User: How can a small helical binder grip a surface where small nonpolar side chains lie among charged and polar ones? The target is a transcriptional repressor.

Target sequence: MTVTHAGPMVPAANVEDAVELVRARGLRVSAARRVVIEALFASRGPVSAEEIADGLGGRTVPSDVGSVYRNLETLERLGLVRHFHLGHGPGRYALAGDEAREYLYCESCGSTRAVDPAELDAVRELVRDELDFHARFTHFPIAGLCRECVDEEDQPHGRSATADAARPRGEGSRR

Starting minibinder: MTREEKEQMLIEQLDLIALFALRTGNSEKARKLFNAAMGIIRELGLDSPELRSAAKEAARIIEEKQ

Here is the predicted structure of the unmutated complex.
């Protein structure tokens, strides 16, 4: 059994705060570790180790994926990042402070969007009032379609027409 | 400065040199800076596991960018 990463969450406001927190825990901040920290702050949300290693589409320095995994494990053990499951892809990591944020996840294009929890208060209230259930979005996103992907599905055709094809009677899409 | 403070400062310099090599790909300039830092380390008689680890990491990164 692997030792769990149960340490308390230790949010950092920026790259330099995170660097100082790592150093305060007695650990060196190597170039490789700093690049991972910088990528986490540049991503502003859940990101995979592979995305970090690839340089976030040019926004950060590319690096070795094995090094990224090792550094993410260290940062998770220190409480600076958390591991998330979004969709069916590889696991994703976010800064500890981002746990206070809710996430919207587009099932079509894979984009994520962080929102303040207060923006979802009315949704939580509606669920409570109508279903007697206290909704929490802390481990999984609200999944759906972003505006761009909804607009593409609403284009009448196209004749990309999932509506005119093999859609089973009375059932939703297989996606 | 204490010996520990000098070691910490040089560890940070080695880490910054490695970061420079990663960000710029300029392995020639990074190697010159690395050699200067190692010269200072030798002159001051500094030697610790942490300092050796930082030097090894910086050297590896600089060589990867050549």
């Amino acid at each position: 059994m692997t030792v769990t990463h149960a340490g308390p969450m230790v949010p950092a406001a920026n790259v330099e705060d995170a660097v100082e927190l790592v150093r305060a825990r007695g650990l060196r901040v190597s170039a490789a570790r700093r690049v991972v920290i910088e990528a986490l702050f540049a991503s502003r949300g859940p990101v995979s180790a592979e995305e970090i290693a690839d340089g976030l589409g040019g926004r950060t320095v590319p690096s070795d994926v094995g090094s990224v995994y090792r550094n993410l494990e260290t940062l998770e053990r220190l409480g600076l990042v958390r591991h998330f499951h979004l969709g069916h892809g590889p696991g994703r990591y976010a800064l500890a402070g981002d746990e206070a944020r809710e996430y919207l996840y587009c099932e079509s294009c894979g984009s994520t969007r962080a929102v303040d929890p207060a923006e979802l208060d009315a949704v939580r209230e509606l669920v409570r009032d109508e279903l007697d259930f206290h909704a929490r979005f802390t481990h999984f996103p609200i999944a759906g379609l972003c505006r761009e992907c909804v607009d593409e599905e609403d284009q009448p055709h196209g004749r990309s027409a999932t509506a005119d094809a093999a859609r089973p009677r009375g059932e939703g899409s297989r996606r | 400065m204490t010996r520990e403070e000098k070691e910490q400062m040089l560890i940070e310099q080695l880490d910054l040199i490695a970061l420079f090599a990663l960000r710029t790909g300029n392995s020639e300039k990074a190697r010159k800076l690395f050699n200067a830092a190692m010269g200072i380390i030798r002159e001051l008689g500094l030697d610790s596991p942490e300092l050796r680890s930082a030097a090894k990491e910086a050297a590896r990164i600089i060589e990867e960018k050549q």

Expert: It has to cover the nonpolar groups without cutting charges off from water or a partner. All structures and outcomes here come from computer prediction, and real binding may differ.

At the start, binder Ile11 and Asp15 in helix 1 and Ala54 in helix 3 surround target Arg28, with Asp15 forming a salt bridge. Binder Leu19 and Leu22 rest on target Ala31.

User: What happens with A18G, R23D and S53E?

Expert: This candidate ranks lower, so the starting design remains the parent, the one further substitutions build on. Binder Ala18 grazes target Ala31, binder Ser53 grazes target Arg28, and binder Arg23 pairs with target Glu38, close to Arg34. The candidate cannot be placed reliably. Glycine may loosen helix 1 and aspartate may repel Glu38, but neither effect is isolated.

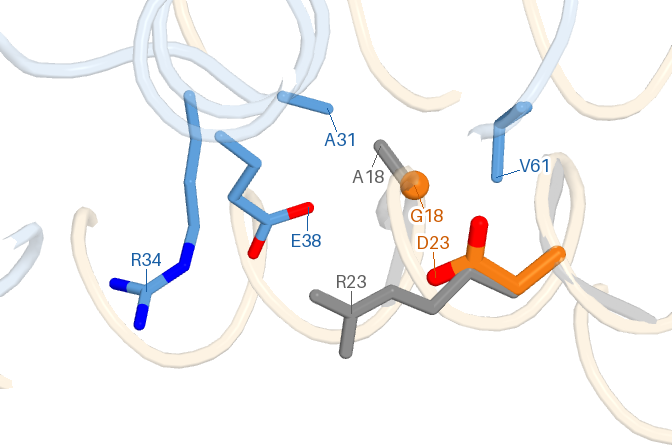
R23D and A18G laid onto the parent's pose near target Ala31, Arg34, Glu38 and Val61, with old side chains gray, new ones orange and target residues blue. In every panel, a dashed line is a polar contact in that particular model; some don't hold up in repeat predictions, and the text doesn't count them.

User: And A18P with L19I?

Expert: The pair is predicted to weaken binding and is dropped. Both helix 1 positions face target Ala31 in the parent, and no dependable arrangement emerges afterward. Proline probably disrupts the helix, though isoleucine's branching could also matter.

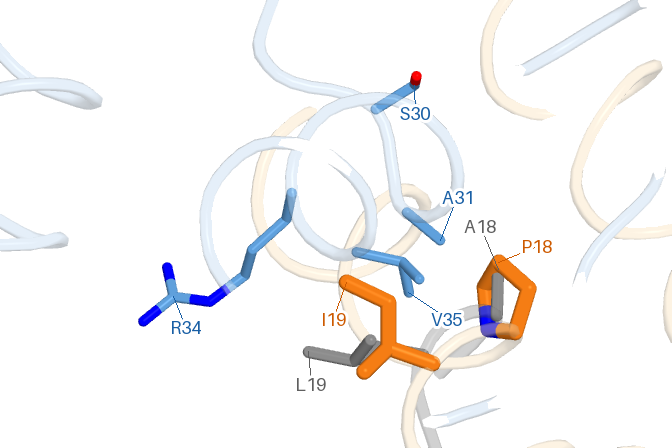
L19I and A18P laid onto the parent's pose beside target Ser30, Ala31, Arg34 and Val35.

User: What does S53E do alone?

Expert: The ranking is essentially unchanged, and the parent stays. Like serine, this helix 3 glutamate only brushes target Arg28, forming no salt bridge despite its opposite charge.

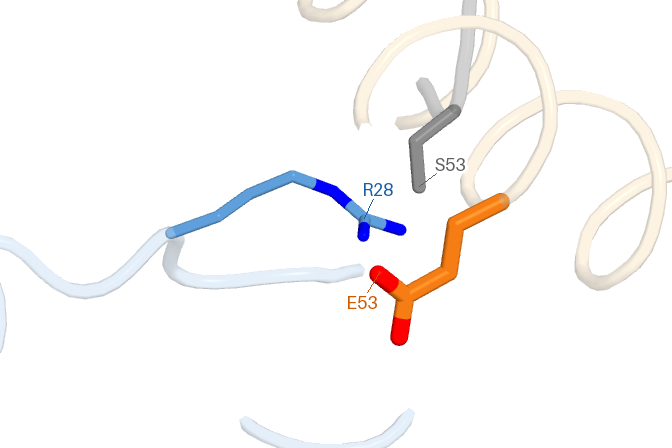
S53E beside target Arg28.

User: How about A54T?

Expert: It ranks lower and is not kept. Binder Ala54 lies against target Arg28, whereas with threonine the binder's placement is uncertain. The branched side chain may fit poorly in this parent's arrangement.

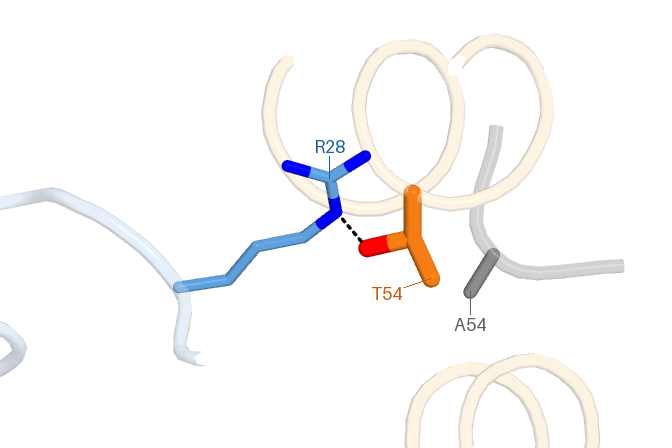
A54T beside target Arg28.

User: What about S53E, E57D and A58N?

Expert: Together they are predicted to strengthen binding, and this becomes the parent. In helix 3, Glu57 only skims target Arg28, Ser30 and Ala32, while the shorter Asp57 forms a salt bridge with Arg28. Binder Asn58 gains a faint contact with that arginine, and position 53 loses its own. The bridge is a plausible cause, although E57D is not tested alone.

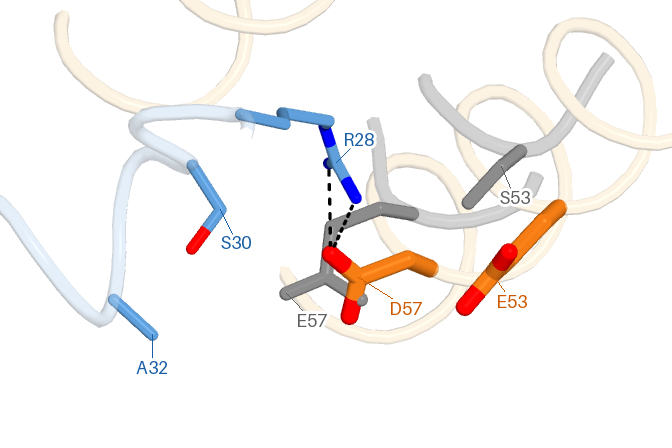
E57D and S53E with target Arg28, Ser30 and Ala32.

User: What does I11L do?

Expert: It ranks about level, leaving the parent in place. Either isomer in helix 1 presses against target Arg28, presumably offering similar nonpolar surface.

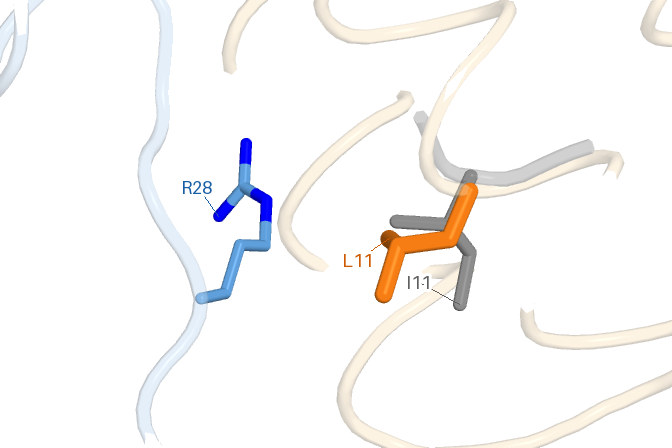
I11L beside target Arg28.

User: And L19R with Q66L?

Expert: Predicted binding weakens greatly, so both are discarded. Binder Leu19 rests against target Arg34 in this parent, while the binder's terminal Gln66 has no lasting contact. The candidate has no reliable placement. A likely reason is that arginine replaces nonpolar packing with a positive charge beside another.

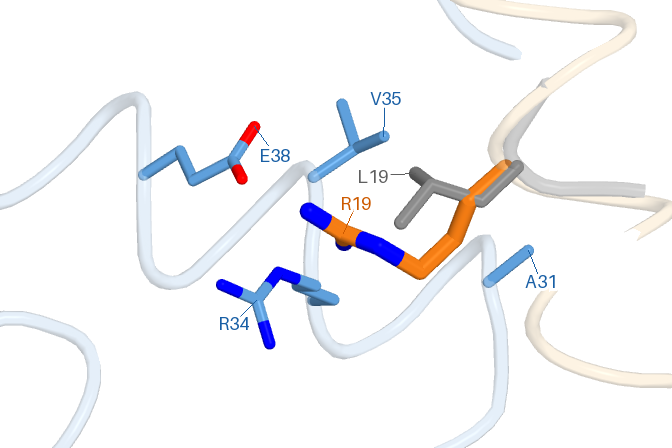
L19R laid onto the parent's pose near target Ala31, Arg34, Val35 and Glu38.

User: How do R60N and E64G fare?

Expert: They rank higher and are carried forward. Neither helix 3 position holds a steady target contact before or after. Binder Leu19 regains its packing against target Ala31, but the contacts do not explain how.

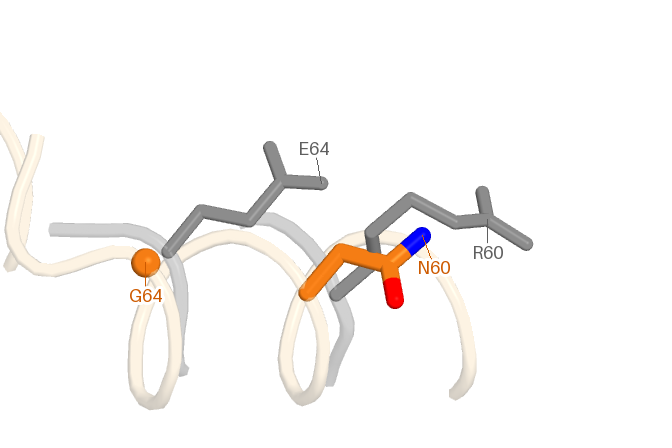
R60N and E64G, with no target residue close enough to draw.

User: What about L16R, F20E and I40R?

Expert: This candidate is predicted to strengthen binding and becomes the parent. Positions 16 and 20 in helix 1 and 40 in helix 2 stay out of steady contact, and binder Leu19 loses its packing against target Ala31. Charged residues may suit these positions if they face water, but the interface offers no explanation.

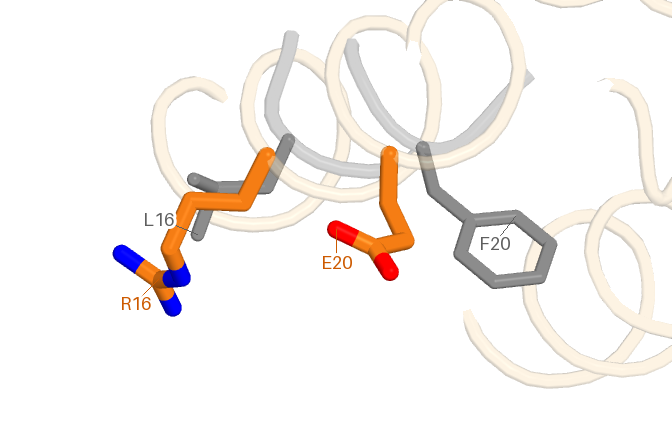
L16R and F20E, with no target residue near enough to show.

User: And I11L, A54T and K65V?

Expert: The combination ranks higher and is the new parent. Binder Leu11 keeps the packing against target Arg28, and Thr54 replaces alanine's light touch with a hydrogen bond to it. Binder Val65, in helix 3, grazes target Val61, where lysine had no steady contact.

The binder also shifts. Its Leu19 regains target Ala31, and its Leu22 reaches target Val35 and Val61. Binder Arg23 leaves target Arg34 and Glu38, and binder Asp57 loses its bridge to Arg28. In earlier parents I11L alone is neutral and A54T unfavorable, so a substitution's value appears to depend on its surroundings.

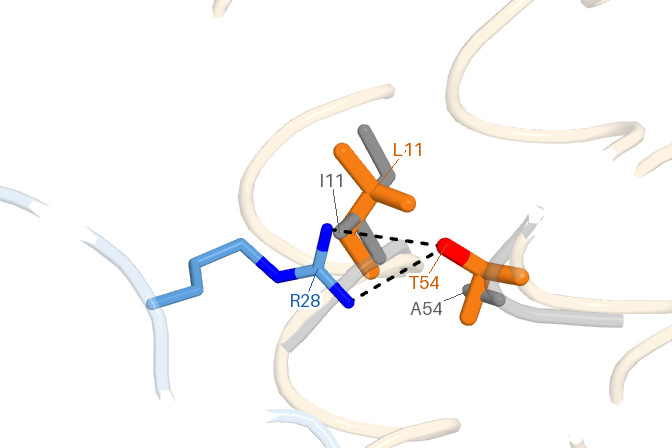
I11L and A54T near target Arg28, with the old binder laid onto the new pose.

User: What happens with L19S, E50Q and E53D?

Expert: They rank far lower, and the parent stays. In the parent, Leu19 covers target Ala31 and Arg34, while Glu50 and Glu53 in helix 3 form salt bridges with target Arg28 and Arg70, respectively. No trustworthy arrangement remains. Serine removes nonpolar bulk, glutamine removes a charge and aspartate shortens a reach, so any could contribute.

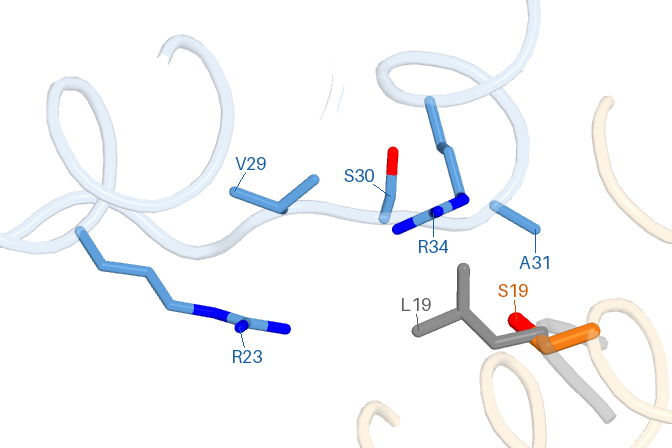
L19S with target Arg23, Val29, Ser30, Ala31 and Arg34.

User: How about L11I, L19A and E50H?

Expert: These are predicted to weaken binding sharply and are dropped. The parent's Leu11 and Glu50 hold target Arg28, and its Leu19 covers target Ala31 and Arg34, but the candidate cannot be positioned with confidence. Since the two isomers at position 11 rank alike earlier, shrinking Leu19 or losing the Glu50 charge seems more likely responsible.

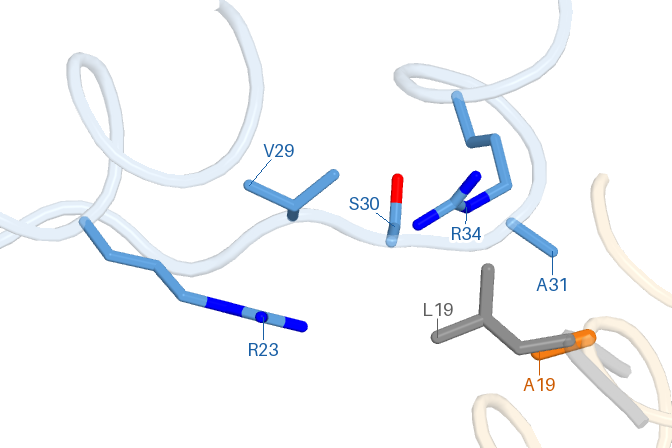
L19A with target Arg23, Val29, Ser30, Ala31 and Arg34.

User: What does N60I do?

Expert: It ranks higher and is kept. Binder Asn60 hardly reaches target Asp64, whereas Ile60 nestles against target Ser63 and Asp64. This substitution stands alone, so it earns the credit. Even polar residues offer carbon surface, and isoleucine probably covers it better while also suiting a helix better than asparagine.

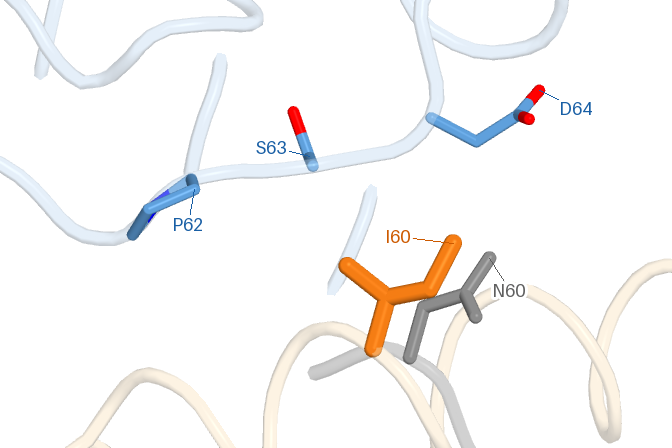
N60I with target Pro62, Ser63 and Asp64.

User: And E53Q, T54Q and I61V?

Expert: Predicted binding is much weaker, so the parent stands. Binder Gln53 trades the salt bridge with target Arg70 for hydrogen bonds to target Asp64 and Ser67. Target Arg28 loses both its hydrogen bond from binder position 54 and its bridge to binder Glu50. The binder's smaller Val61 retains target Val35 and Val61 but gives up Ala31 and Ala32. A new hydrogen bond from binder Asp15 to the target's Ala31 backbone apparently cannot offset these combined losses.

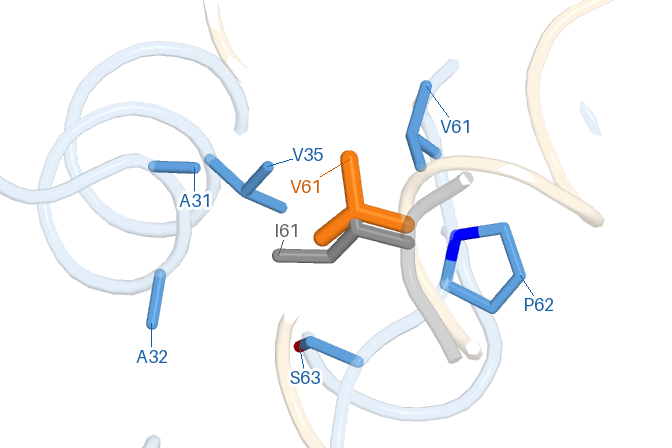
Binder I61V with target Ala31, Ala32, Val35, Val61, Pro62 and Ser63.

User: What about D57F with I61L?

Expert: This candidate ranks far lower and is set aside. Binder Phe57 lies against target Ala32, Ser63 and Ser67, removing a like charge near Asp64 but also the hydrogen bond to Ser67. Binder Leu61 retains only target Val35. Binder Leu22 loses target Ala31 and Val35, and binder Ile60 loses target Asp64, although binder Asp15 gains packing and a backbone hydrogen bond at Ala31. The new shapes seem to disturb a close fit, with neither singled out.

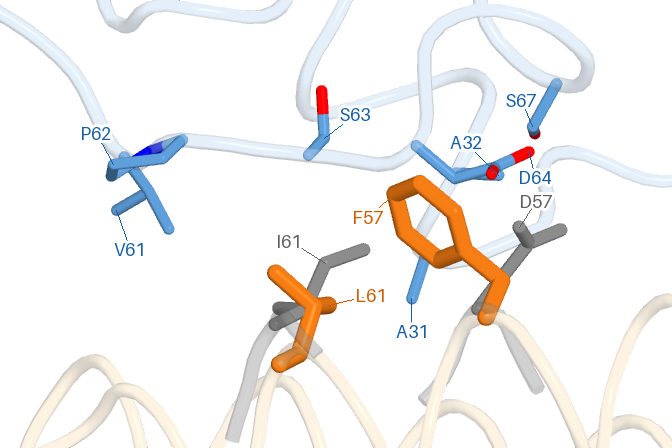
D57F and I61L with target Ala31, Ala32, Val61, Ser63, Asp64 and Ser67.

User: Which design ranks highest overall?

Expert: The candidate that adds N60I ranks highest, far above the start, and its interface is confidently predicted. It carries I11L, L16R, F20E, I40R, S53E, A54T, E57D, A58N, R60I, E64G and K65V.

Its sequence: MTREEKEQMLLEQLDRIALEALRTGNSEKARKLFNAAMGRIRELGLDSPELRETAKDNAIIIEGVQ

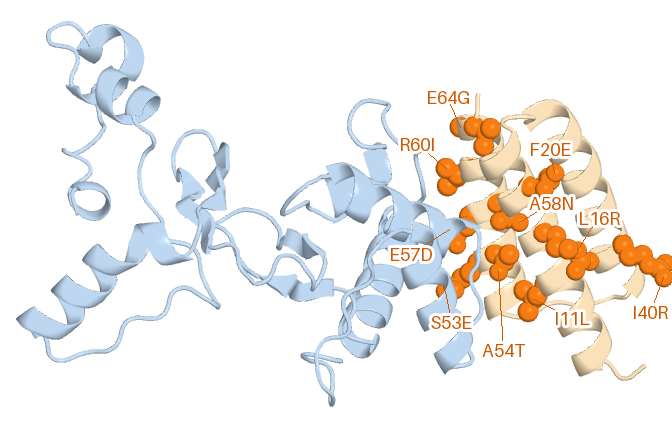
The final complex, with the target pale blue, the binder pale orange and side chains that differ from the start as orange spheres.

User: What does this target want from a binder?

Expert: The predictions favor surrounding target Arg28 with acidic side chains at binder positions 15 and 50, an aliphatic one at 11 and, in the final arrangement, a hydrogen-bonding threonine at 54. They favor covering target Ala31, Ala32, Val35 and Val61 with binder Leu19, Leu22, Ile61 and Val65, while Ile60 extends the packing to target Ser63 and Asp64. Alongside, binder Glu53, Lys56 and Asp57 supply polar partners for target Arg70, Asp64 and Ser67, respectively.

They disfavor helix breakers at binder position 18, small or charged replacements for Leu19, removal of the bridging acids, an aromatic ring at 57 and reshaping Ile61. Each of those cautions comes from combined substitutions, so their separate costs remain uncertain.